Editing an antibody Fv against an XRE family regulator

The target is a DNA-binding XRE family transcriptional regulator from Oscillospiraceae, or possibly one domain of it: MRGDRLADLRKDKGLTQQDLANELNISYHTISSYETNRSNPDDEMKIKIARIFDVTLDYLLGLIDEQVSFRRDNPVDLTEEGLIRAISEKHRELGEYMELLREVHKSKE

The starting Fv, with its heavy (H:) and light (L:) chains each numbered sequentially, is: VH: EVQLVQSGAEVKKPGESLKISCKGSGYSFPSYWIGWVRQMPGKGLEWMGIILTKFSVIRYSPSFQGQVTISADKSISTAYLQWSSLKASDTAMYYCARDIGYGLSPAFDIWGQGTMVTVSS VL: DIQMTQSPSTLSASVGDRVTITCRASQSISDYLAWYQQRPGKAPKLLIYKASSLQSGVPSRFSGSGSGTEFTLTISSLQPDDFATYYCQHGDKAEGNITFGQGTKVEIK

Predicted starting complex, target first:
Amino acid sequence: MRGDRLADLRKDKGLTQQDLANELNISYHTISSYETNRSNPDDEMKIKIARIFDVTLDYLLGLIDEQVSFRRDNPVDLTEEGLIRAISEKHRELGEYMELLREVHKSKE
Amino acid sequence: EVQLVQSGAEVKKPGESLKISCKGSGYSFPSYWIGWVRQMPGKGLEWMGIILTKFSVIRYSPSFQGQVTISADKSISTAYLQWSSLKASDTAMYYCARDIGYGLSPAFDIWGQGTMVTVSS
Amino acid sequence: DIQMTQSPSTLSASVGDRVTITCRASQSISDYLAWYQQRPGKAPKLLIYKASSLQSGVPSRFSGSGSGTEFTLTISSLQPDDFATYYCQHGDKAEGNITFGQGTKVEIK
Repeated sequence: MRGDRLADLRKDKGLTQQDLANELNISYHTISSYETNRSNPDDEMKIKIARIFDVTLDYLLGLIDEQVSFRRDNPVDLTEEGLIRAISEKHRELGEYMELLREVHKSKE
Repeated sequence: EVQLVQSGAEVKKPGESLKISCKGSGYSFPSYWIGWVRQMPGKGLEWMGIILTKFSVIRYSPSFQGQVTISADKSISTAYLQWSSLKASDTAMYYCARDIGYGLSPAFDIWGQGTMVTVSS
Repeated sequence: DIQMTQSPSTLSASVGDRVTITCRASQSISDYLAWYQQRPGKAPKLLIYKASSLQSGVPSRFSGSGSGTEFTLTISSLQPDDFATYYCQHGDKAEGNITFGQGTKVEIK
């Protein structure tokens, strides 16, 4: 796992290492160890981290550099959380197309 | 689209309790910090505290620690500010505001309309 | 504790004037500074974040500059709608140390 990406995700949300440790139910020292690549979380913890920050495992592991574009290419997560997340993204995309439609002046039904 | 709608004005007596609300809509409410800001009549802005419900984090200004309770109910996209015993000096306008959602530097990009709280005997 | 001091407390200016408001921090805060406008009877409105980034929908006559301990908000050509009180704000979400300046009232001469 890219520890530097974990640190960036945490800081981007305005969280301390202790805040993230509390959420993940692990120690502050374990978070520090992950962020400095001194240790590597197991696969279950990697999935939990990815879900909490709404990023792909591929981004978190360093396989891709773009966290936003991979969400659009992800297989649908069939858990309730994954379906809610997919629906929310489709709703945002729909809103963007509705604004483009208004710009072309097709306002009438 | 993205908006914060606050509960209505309150007229209270000293010693009464109060809980005011701030409901977010048009965005993923739990993923953004919500701040509470006090403005006493004719005075400036004072930060009271900030909450991020997704991570269950609440931070208070030292001036307001122990004076108010900040909470949220993410199932209804609502943040709360609460007093157990109001004082006349709590008479002020209270704003909720959403942070822009990235970085360590706070920047409140969406504001509620404010809730006027009047405490008088 | 970081103290934020705005100057001047009040200024009188005419439409078309260039207006400069200063915010000084008691110690270096990097670029962790935002500027707000508050018109009478209205909620504050974000103008500038990260010292110099213009918020979407804010007119380009507003600009922010500075880093470290001294920051300025500039209105290049004052408009009637710019009659308001302006606040700087410093903070760090991870530390929970958020502070507003005392405000600068801009009055139309």

All structures and binding effects described here are predicted by computer, and none is measured.

1. Quick sanity check on L:p.Lys93Ser in CDR-L3: predicted gain, loss, or wash? A large loss. L:Lys93 only grazes target Gly14, yet with serine the Fv has no reliably modelled pose. So faint a contact does not explain the drop, though the long side chain may help position the loop. The starting Fv remains the working design.

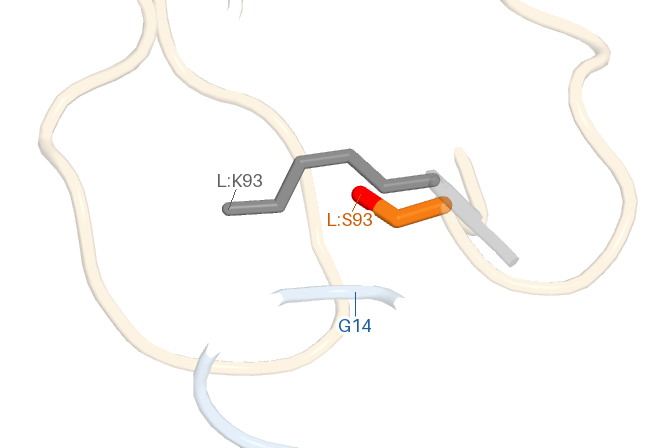
L:p.Lys93Ser overlaid on the earlier pose near target Gly14, with the old side chain gray, the new one orange and target residues blue. These views use one predicted model apiece and draw its polar contacts as dashes; a bond that most other predictions lack is treated as absent in the text.

2. Does H:p.Ser31Asp in CDR-H1 make this Fv a better binder in the model? Yes, it does. Serine and aspartate both hydrogen-bond to target Lys13 through their backbone, so the contact itself is unchanged. A negative charge near that lysine may be favorable, although no salt bridge appears. The edit joins the working design.

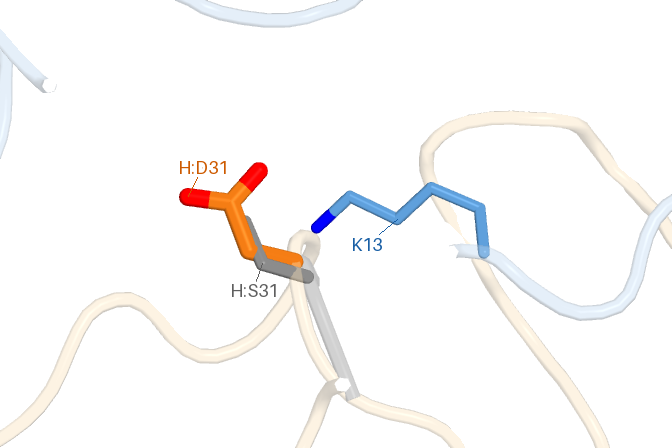
H:p.Ser31Asp beside target Lys13.

3. Is the pair H:p.Leu52Phe in CDR-H2 and H:p.Tyr102Phe in CDR-H3 a predicted upgrade? Yes, an upgrade. H:Leu52 only brushes target Lys13 and Leu15, whereas H:Phe52 rests against Leu15, and nearby H:Phe55 adds a contact with target Leu20. H:Phe102 skims target Asp12 just as the tyrosine does. Fuller hydrophobic packing is a plausible reason, but neither edit is tested alone, so the credit stays with the pair. Both are carried forward.

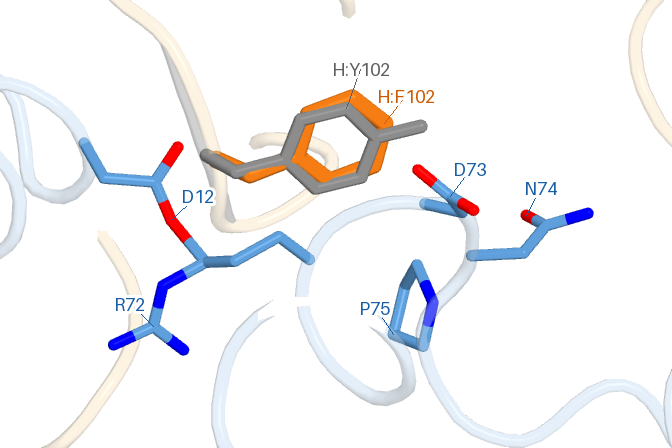
H:p.Tyr102Phe near target Asp12 and Arg72 to Pro75, with the old binder overlaid on the new pose.

4. What is the predicted binding consequence of L:p.Ser30Gly in CDR-L1? Negligible. Neither serine nor glycine keeps a steady contact with the target, so removing the side chain gives up no direct interaction. The modelled pose shifts without any clear benefit, and the working design keeps L:Ser30.

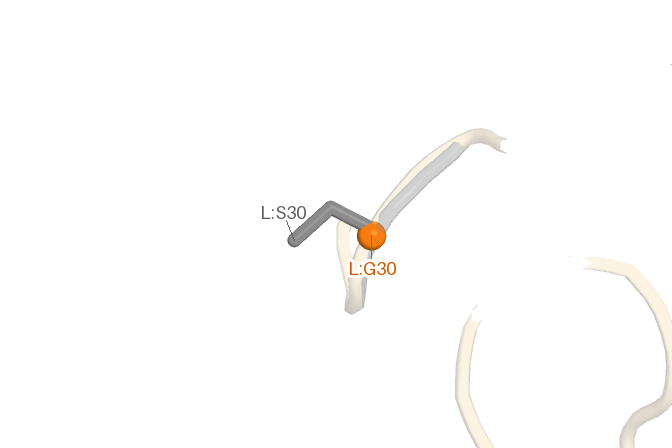
L:p.Ser30Gly, with the old binder overlaid on the new pose and no target residue close enough to draw.

5. Quick check on H:p.Gly101Pro in CDR-H3 with L:p.Ala94Tyr in CDR-L3: gain, loss, or wash in the model? A heavy loss. H:Gly101 lies lightly against target Asp12 and Lys13, and L:Ala94 against target Gly14 and Thr16. After the edits, no dependable placement emerges. Proline restricts the backbone and tyrosine needs far more room than alanine, so either could disturb a close fit. The blame cannot be divided, and both are dropped.

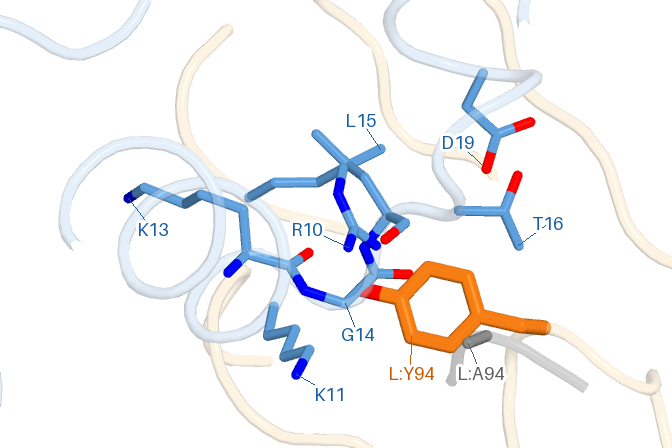
L:p.Ala94Tyr overlaid on the earlier pose, near target Lys13, Gly14, Leu15 and Thr16.

6. Is H:p.Gly103Thr in CDR-H3 expected to make a better binder? No, a much worse one. The backbone of H:Gly103 makes two hydrogen bonds with target Asp12, and threonine keeps only the one to the target's backbone. Target Gly14 also loses its hydrogen bond from H:Arg59 and its packing with H:Leu104, though it gains a contact with L:Lys93. A branched side chain probably keeps the loop from settling as it does with glycine. H:Gly103 stays.

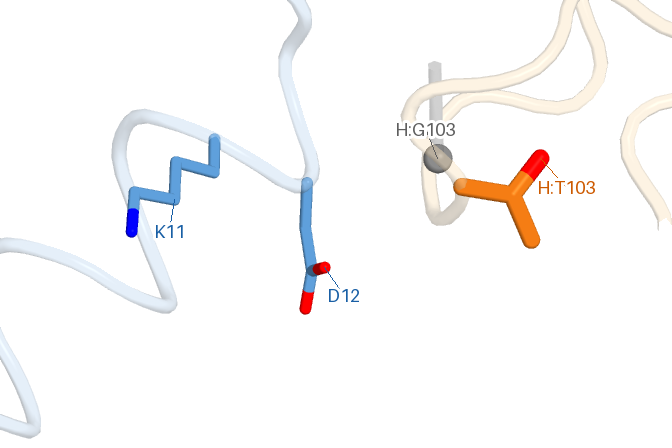
H:p.Gly103Thr beside target Lys11 and Asp12.

7. Is H:p.Phe55Tyr in CDR-H2 an upgrade, as modelled? No, a steep downgrade. H:Phe55 nestles among target Leu15, Leu20, Glu23 and Ile52, while the tyrosine variant cannot be placed with confidence. The only difference is a hydroxyl group. In this largely hydrophobic niche, it may lack room or a hydrogen-bonding partner to replace the water it must shed. The edit is discarded.

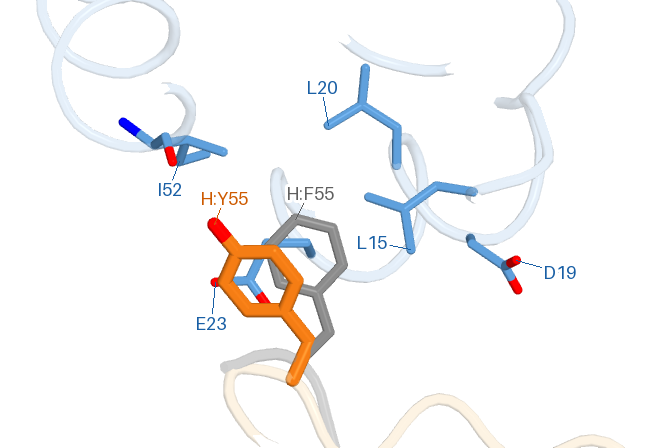
H:p.Phe55Tyr among target Leu15, Asp19, Leu20, Glu23 and Ile52.

8. Which verdict describes the computed effect of H:p.Phe102Thr in CDR-H3 on binding? Neutral. Phenylalanine has only a glancing contact with target Asp12, and threonine sits more firmly against it, to no clear advantage. Since a small polar residue does about as well, the aromatic ring seems to contribute little here. The working design retains H:Phe102.

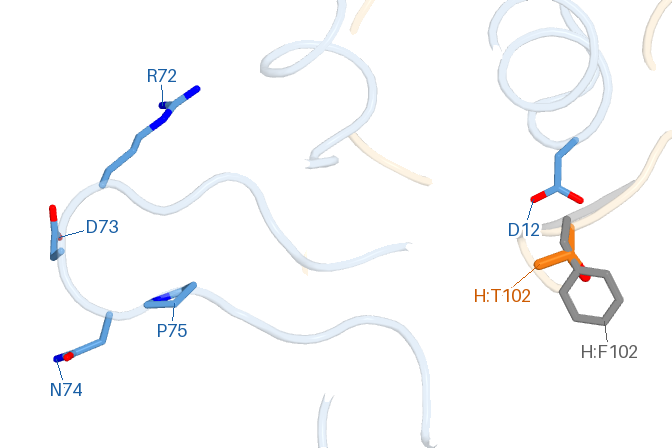
H:p.Phe102Thr near target Asp12 and Arg72 to Pro75.

9. Gain, loss, or wash: what is predicted for H:p.Leu104Pro in CDR-H3? A gain. Leucine lies against target Gly14, whereas proline merely brushes target Lys11. Elsewhere, however, the backbone of H:Gly101 gains a hydrogen bond to target Lys13, and L:Lys93 now presses against Gly14. Proline limits backbone motion and may hold the loop in a shape that suits the site, which would explain how a residue can touch less and still help. It enters the working design.

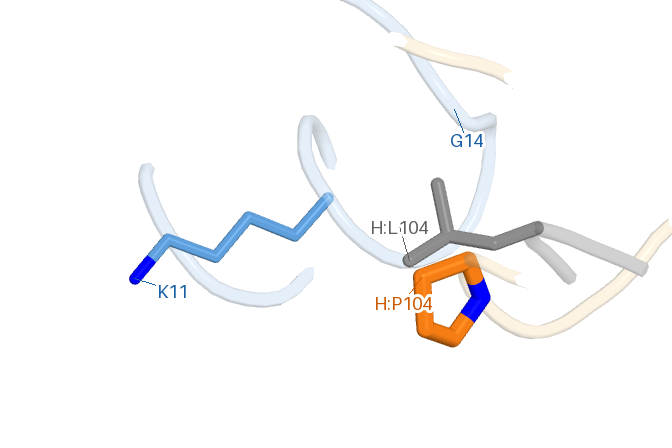
H:p.Leu104Pro near target Lys11 and Gly14.

10. Do L:p.Ile29Val in CDR-L1 and L:p.Asn97Val in CDR-L3 together make a better binder in the model? No, it is much the same. Neither position holds a lasting contact with the target, before or after. One edit trims a hydrophobic side chain and the other replaces a polar one, but neither gives the target anything new to meet. The pair is left behind.

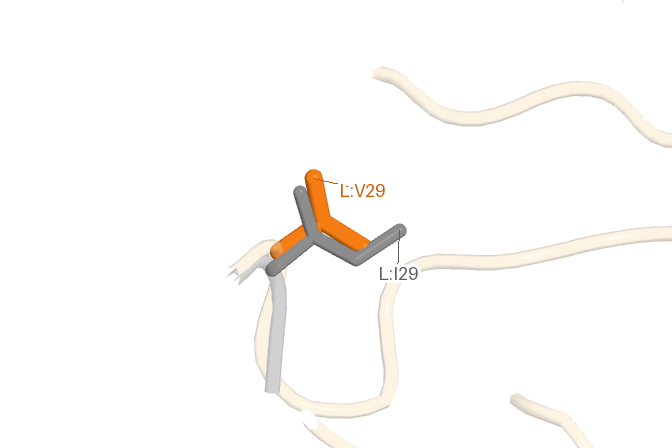
L:p.Ile29Val, with the old binder overlaid on the new pose and no target residue within drawing range.

11. Does H:p.Gly103Arg in CDR-H3 count as a predicted upgrade? No, a severe downgrade. Arginine might seem a natural partner for acidic target Asp12, but it only leans on that residue, and both of glycine's hydrogen bonds disappear. The pose shifts, and the bonds from H:Arg59 to target Gly14 and from H:Gly101 to target Lys13 go too. Together with the threonine candidate, this suggests that the backbone's close approach depends on having no side chain. Glycine is kept.

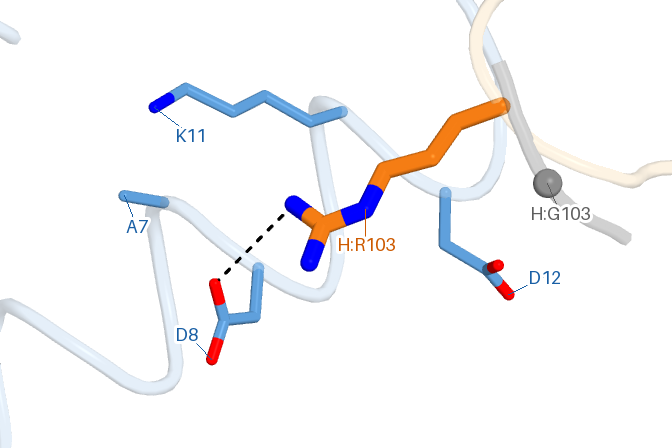
H:p.Gly103Arg near target Ala7, Asp8, Lys11 and Asp12, with the old binder overlaid on the new pose.

12. What verdict sums up the expected change in binding from H:p.Val57Ala in CDR-H2? Minimal. Valine rests on target Asp19, and the shorter alanine hardly reaches it. A small hydrophobic contact with a charged residue is probably worth little, so weakening it carries no clear cost. H:Val57 remains in the working design.

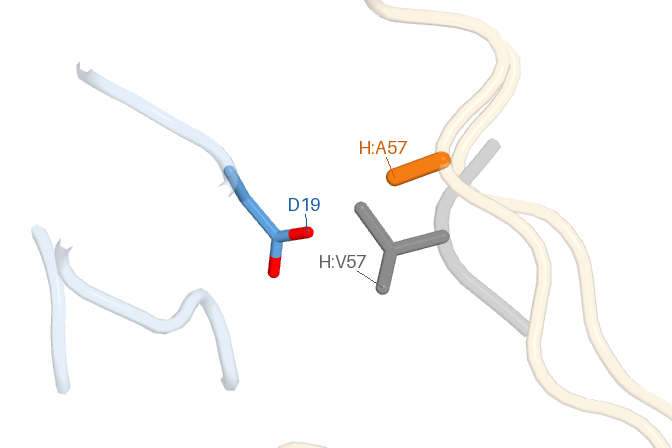
H:p.Val57Ala beside target Asp19.

13. Quick sanity check on L:p.Ser56Asp in CDR-L2: computed gain, loss, or wash? A wash. Neither residue makes a stable contact with the target, so the new negative charge has no evident partner. The same substitution helps at H:31, but that position lies right beside a target lysine. This edit is not adopted.

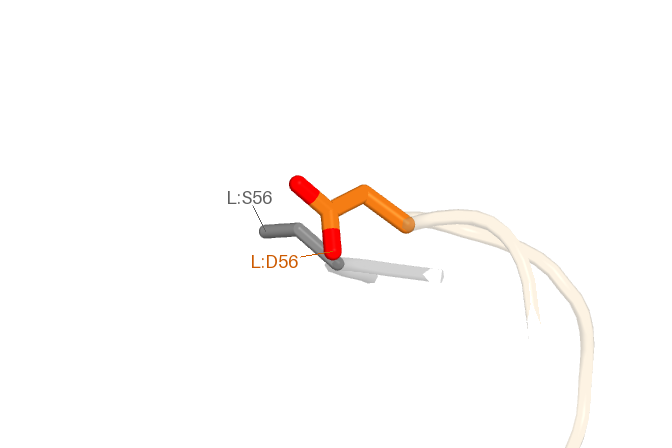
L:p.Ser56Asp, with no target residue near enough to show.

14. Does combining H:p.Trp33Phe in CDR-H1 with H:p.Arg59Gln in CDR-H2 improve predicted binding? No, it makes it far worse. H:Trp33 hydrogen-bonds to the backbone of target Lys13, while H:Arg59 bonds to the backbone of target Gly14 and forms a salt bridge with target Asp19. The edited candidate has no trustworthy pose. Phenylalanine lacks tryptophan's ring NH, and glutamine lacks arginine's charge and reach, so either edit could be responsible. Neither is kept.

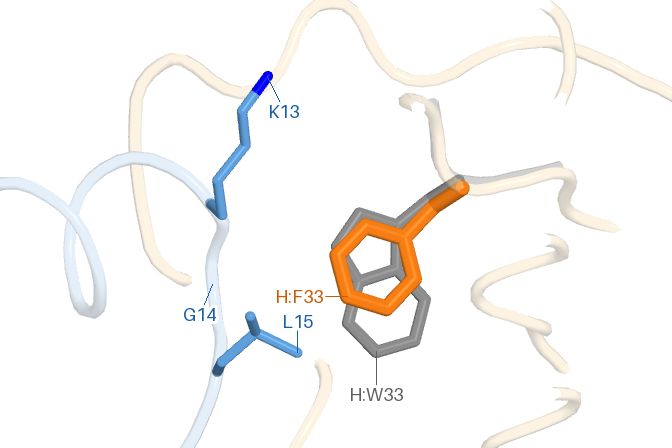
H:p.Trp33Phe overlaid on the earlier pose, near target Lys13, Gly14 and Leu15.

15. Is H:p.Phe55Tyr a predicted upgrade now that the working design carries H:Pro104? No, again a large downgrade. H:Phe55 here contacts target Leu15, Asp19, Leu20, Glu23 and Ile52, and tyrosine retains only Leu15 and Glu23. The hydrogen bond from H:Gly101 to target Lys13 is lost, as is one between the backbones of L:Ala94 and target Gly14. The hydroxyl seems to keep the ring from seating fully, with effects that spread to other loops. Phenylalanine stays.

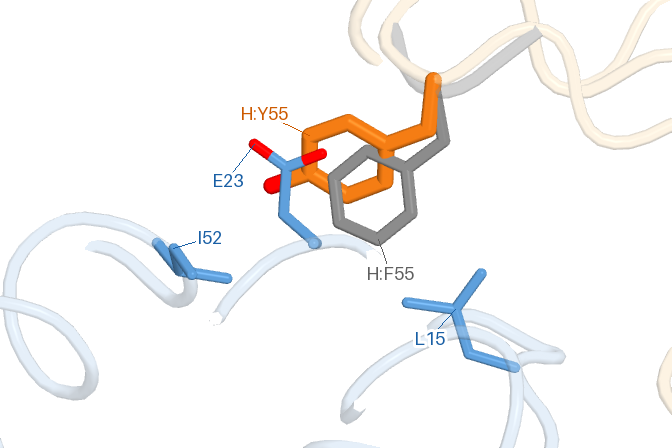
H:p.Phe55Tyr near target Leu15, Glu23 and Ile52, with the old binder overlaid on the new pose.

16. What happens to modelled binding with H:p.Asp31Leu in CDR-H1 plus H:p.Lys54Arg in CDR-H2? Decline, and a large one. H:Leu31 preserves the backbone hydrogen bond to target Lys13 and adds packing against target Asp54, but gives up the negative charge. H:Arg54 loses lysine's hydrogen bond to the backbone of target Ile52 and only skims Ile52 and target Glu23. The lost charge, the lost bond or both may matter, and the pair is set aside.

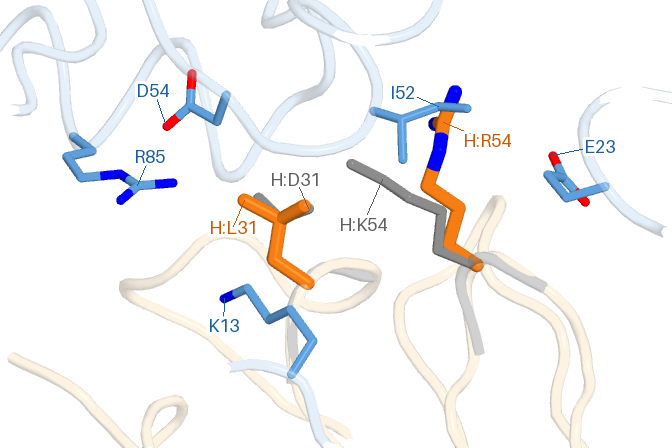
H:p.Asp31Leu and H:p.Lys54Arg near target Lys13, Glu23, Ile52 and Asp54, with the old binder overlaid on the new pose.

17. Is H:p.Gly101Tyr in CDR-H3 a predicted gain, loss, or wash? A major loss. Tyrosine lies against target Asp12 and Lys13, but glycine's backbone hydrogen bond to Lys13 is gone. So are the bond from H:Arg59 to target Gly14 and one of those from H:Gly103 to Asp12. The bulky ring probably pries the loop away from its close fit, and the new packing does not compensate. The working design keeps H:Gly101.

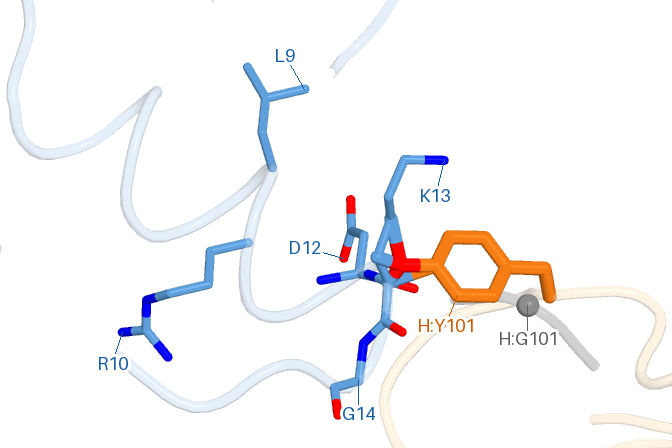
H:p.Gly101Tyr near target Leu9, Arg10, Asp12, Lys13 and Gly14.

18. Does H:p.Phe102Arg in CDR-H3 make this a better binder by prediction? No, it is about the same. Arginine, like phenylalanine, only grazes target Asp12, and it forms no salt bridge. The hydrogen bond from H:Gly101 to target Lys13 drops out without a clear penalty, which suggests that this bond alone is not decisive. The edit is not carried forward.

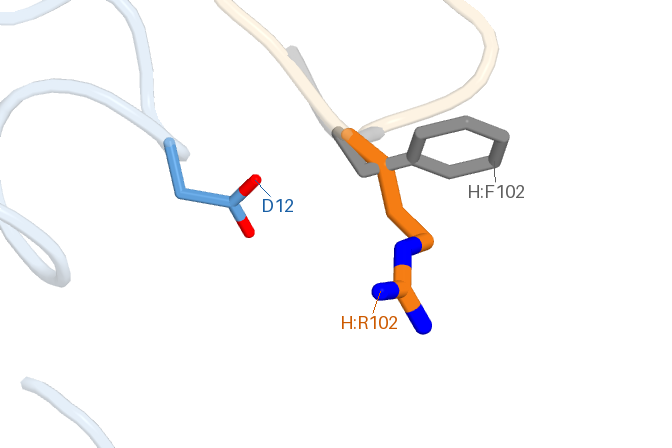
H:p.Phe102Arg beside target Asp12, with the old binder overlaid on the new pose.

The best design overall is candidate 9, which carries H:p.Ser31Asp, H:p.Leu52Phe, H:p.Tyr102Phe and H:p.Leu104Pro with an unchanged light chain. It is predicted to bind far better than the starting Fv, with moderate confidence in the modelled interface.

Its sequence is: VH: EVQLVQSGAEVKKPGESLKISCKGSGYSFPDYWIGWVRQMPGKGLEWMGIIFTKFSVIRYSPSFQGQVTISADKSISTAYLQWSSLKASDTAMYYCARDIGFGPSPAFDIWGQGTMVTVSS VL: DIQMTQSPSTLSASVGDRVTITCRASQSISDYLAWYQQRPGKAPKLLIYKASSLQSGVPSRFSGSGSGTEFTLTISSLQPDDFATYYCQHGDKAEGNITFGQGTKVEIK

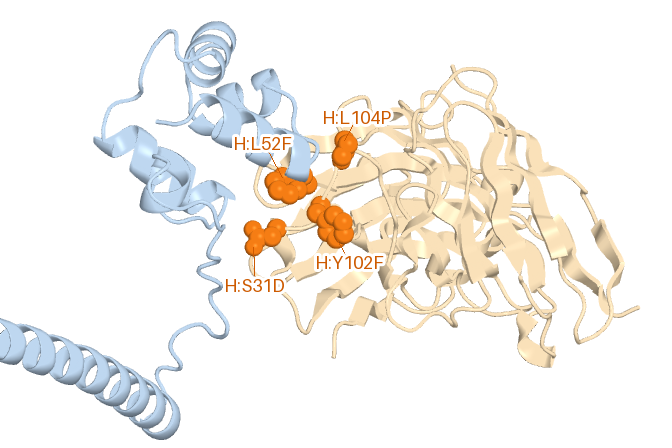
The whole final complex, with the target pale blue, the binder pale orange and the side chains that differ from the start as orange spheres.

What does this target want from a binder? The predictions favor a close fit around target Asp12, Lys13 and Gly14, where a helix ends and a loop begins. Glycines at H:101 and H:103 hydrogen-bond there through their backbones, and proline is preferred to leucine at H:104. H:Trp33 and H:Arg59 donate bonds to the target's backbone, with the arginine also pairing with target Asp19, although the two are only tested together. Aspartate is favored over serine at H:31, and lysine over serine at L:93, which flanks Gly14 alongside L:Ala94.

The predictions also favor nonpolar rings on the neighboring patch: H:Phe55 among target Leu15, Leu20 and Ile52, and, on the evidence of a paired edit, H:Phe52 against Leu15. H:Lys54 bonds to the backbone of Ile52 at the edge. H:102, H:57 and the light-chain positions away from the target tolerate the changes tried, with little predicted reward. The changes to avoid are added bulk at the two CDR-H3 glycines, a hydroxyl on the H:55 ring, and substitutions that give up several polar contacts at once.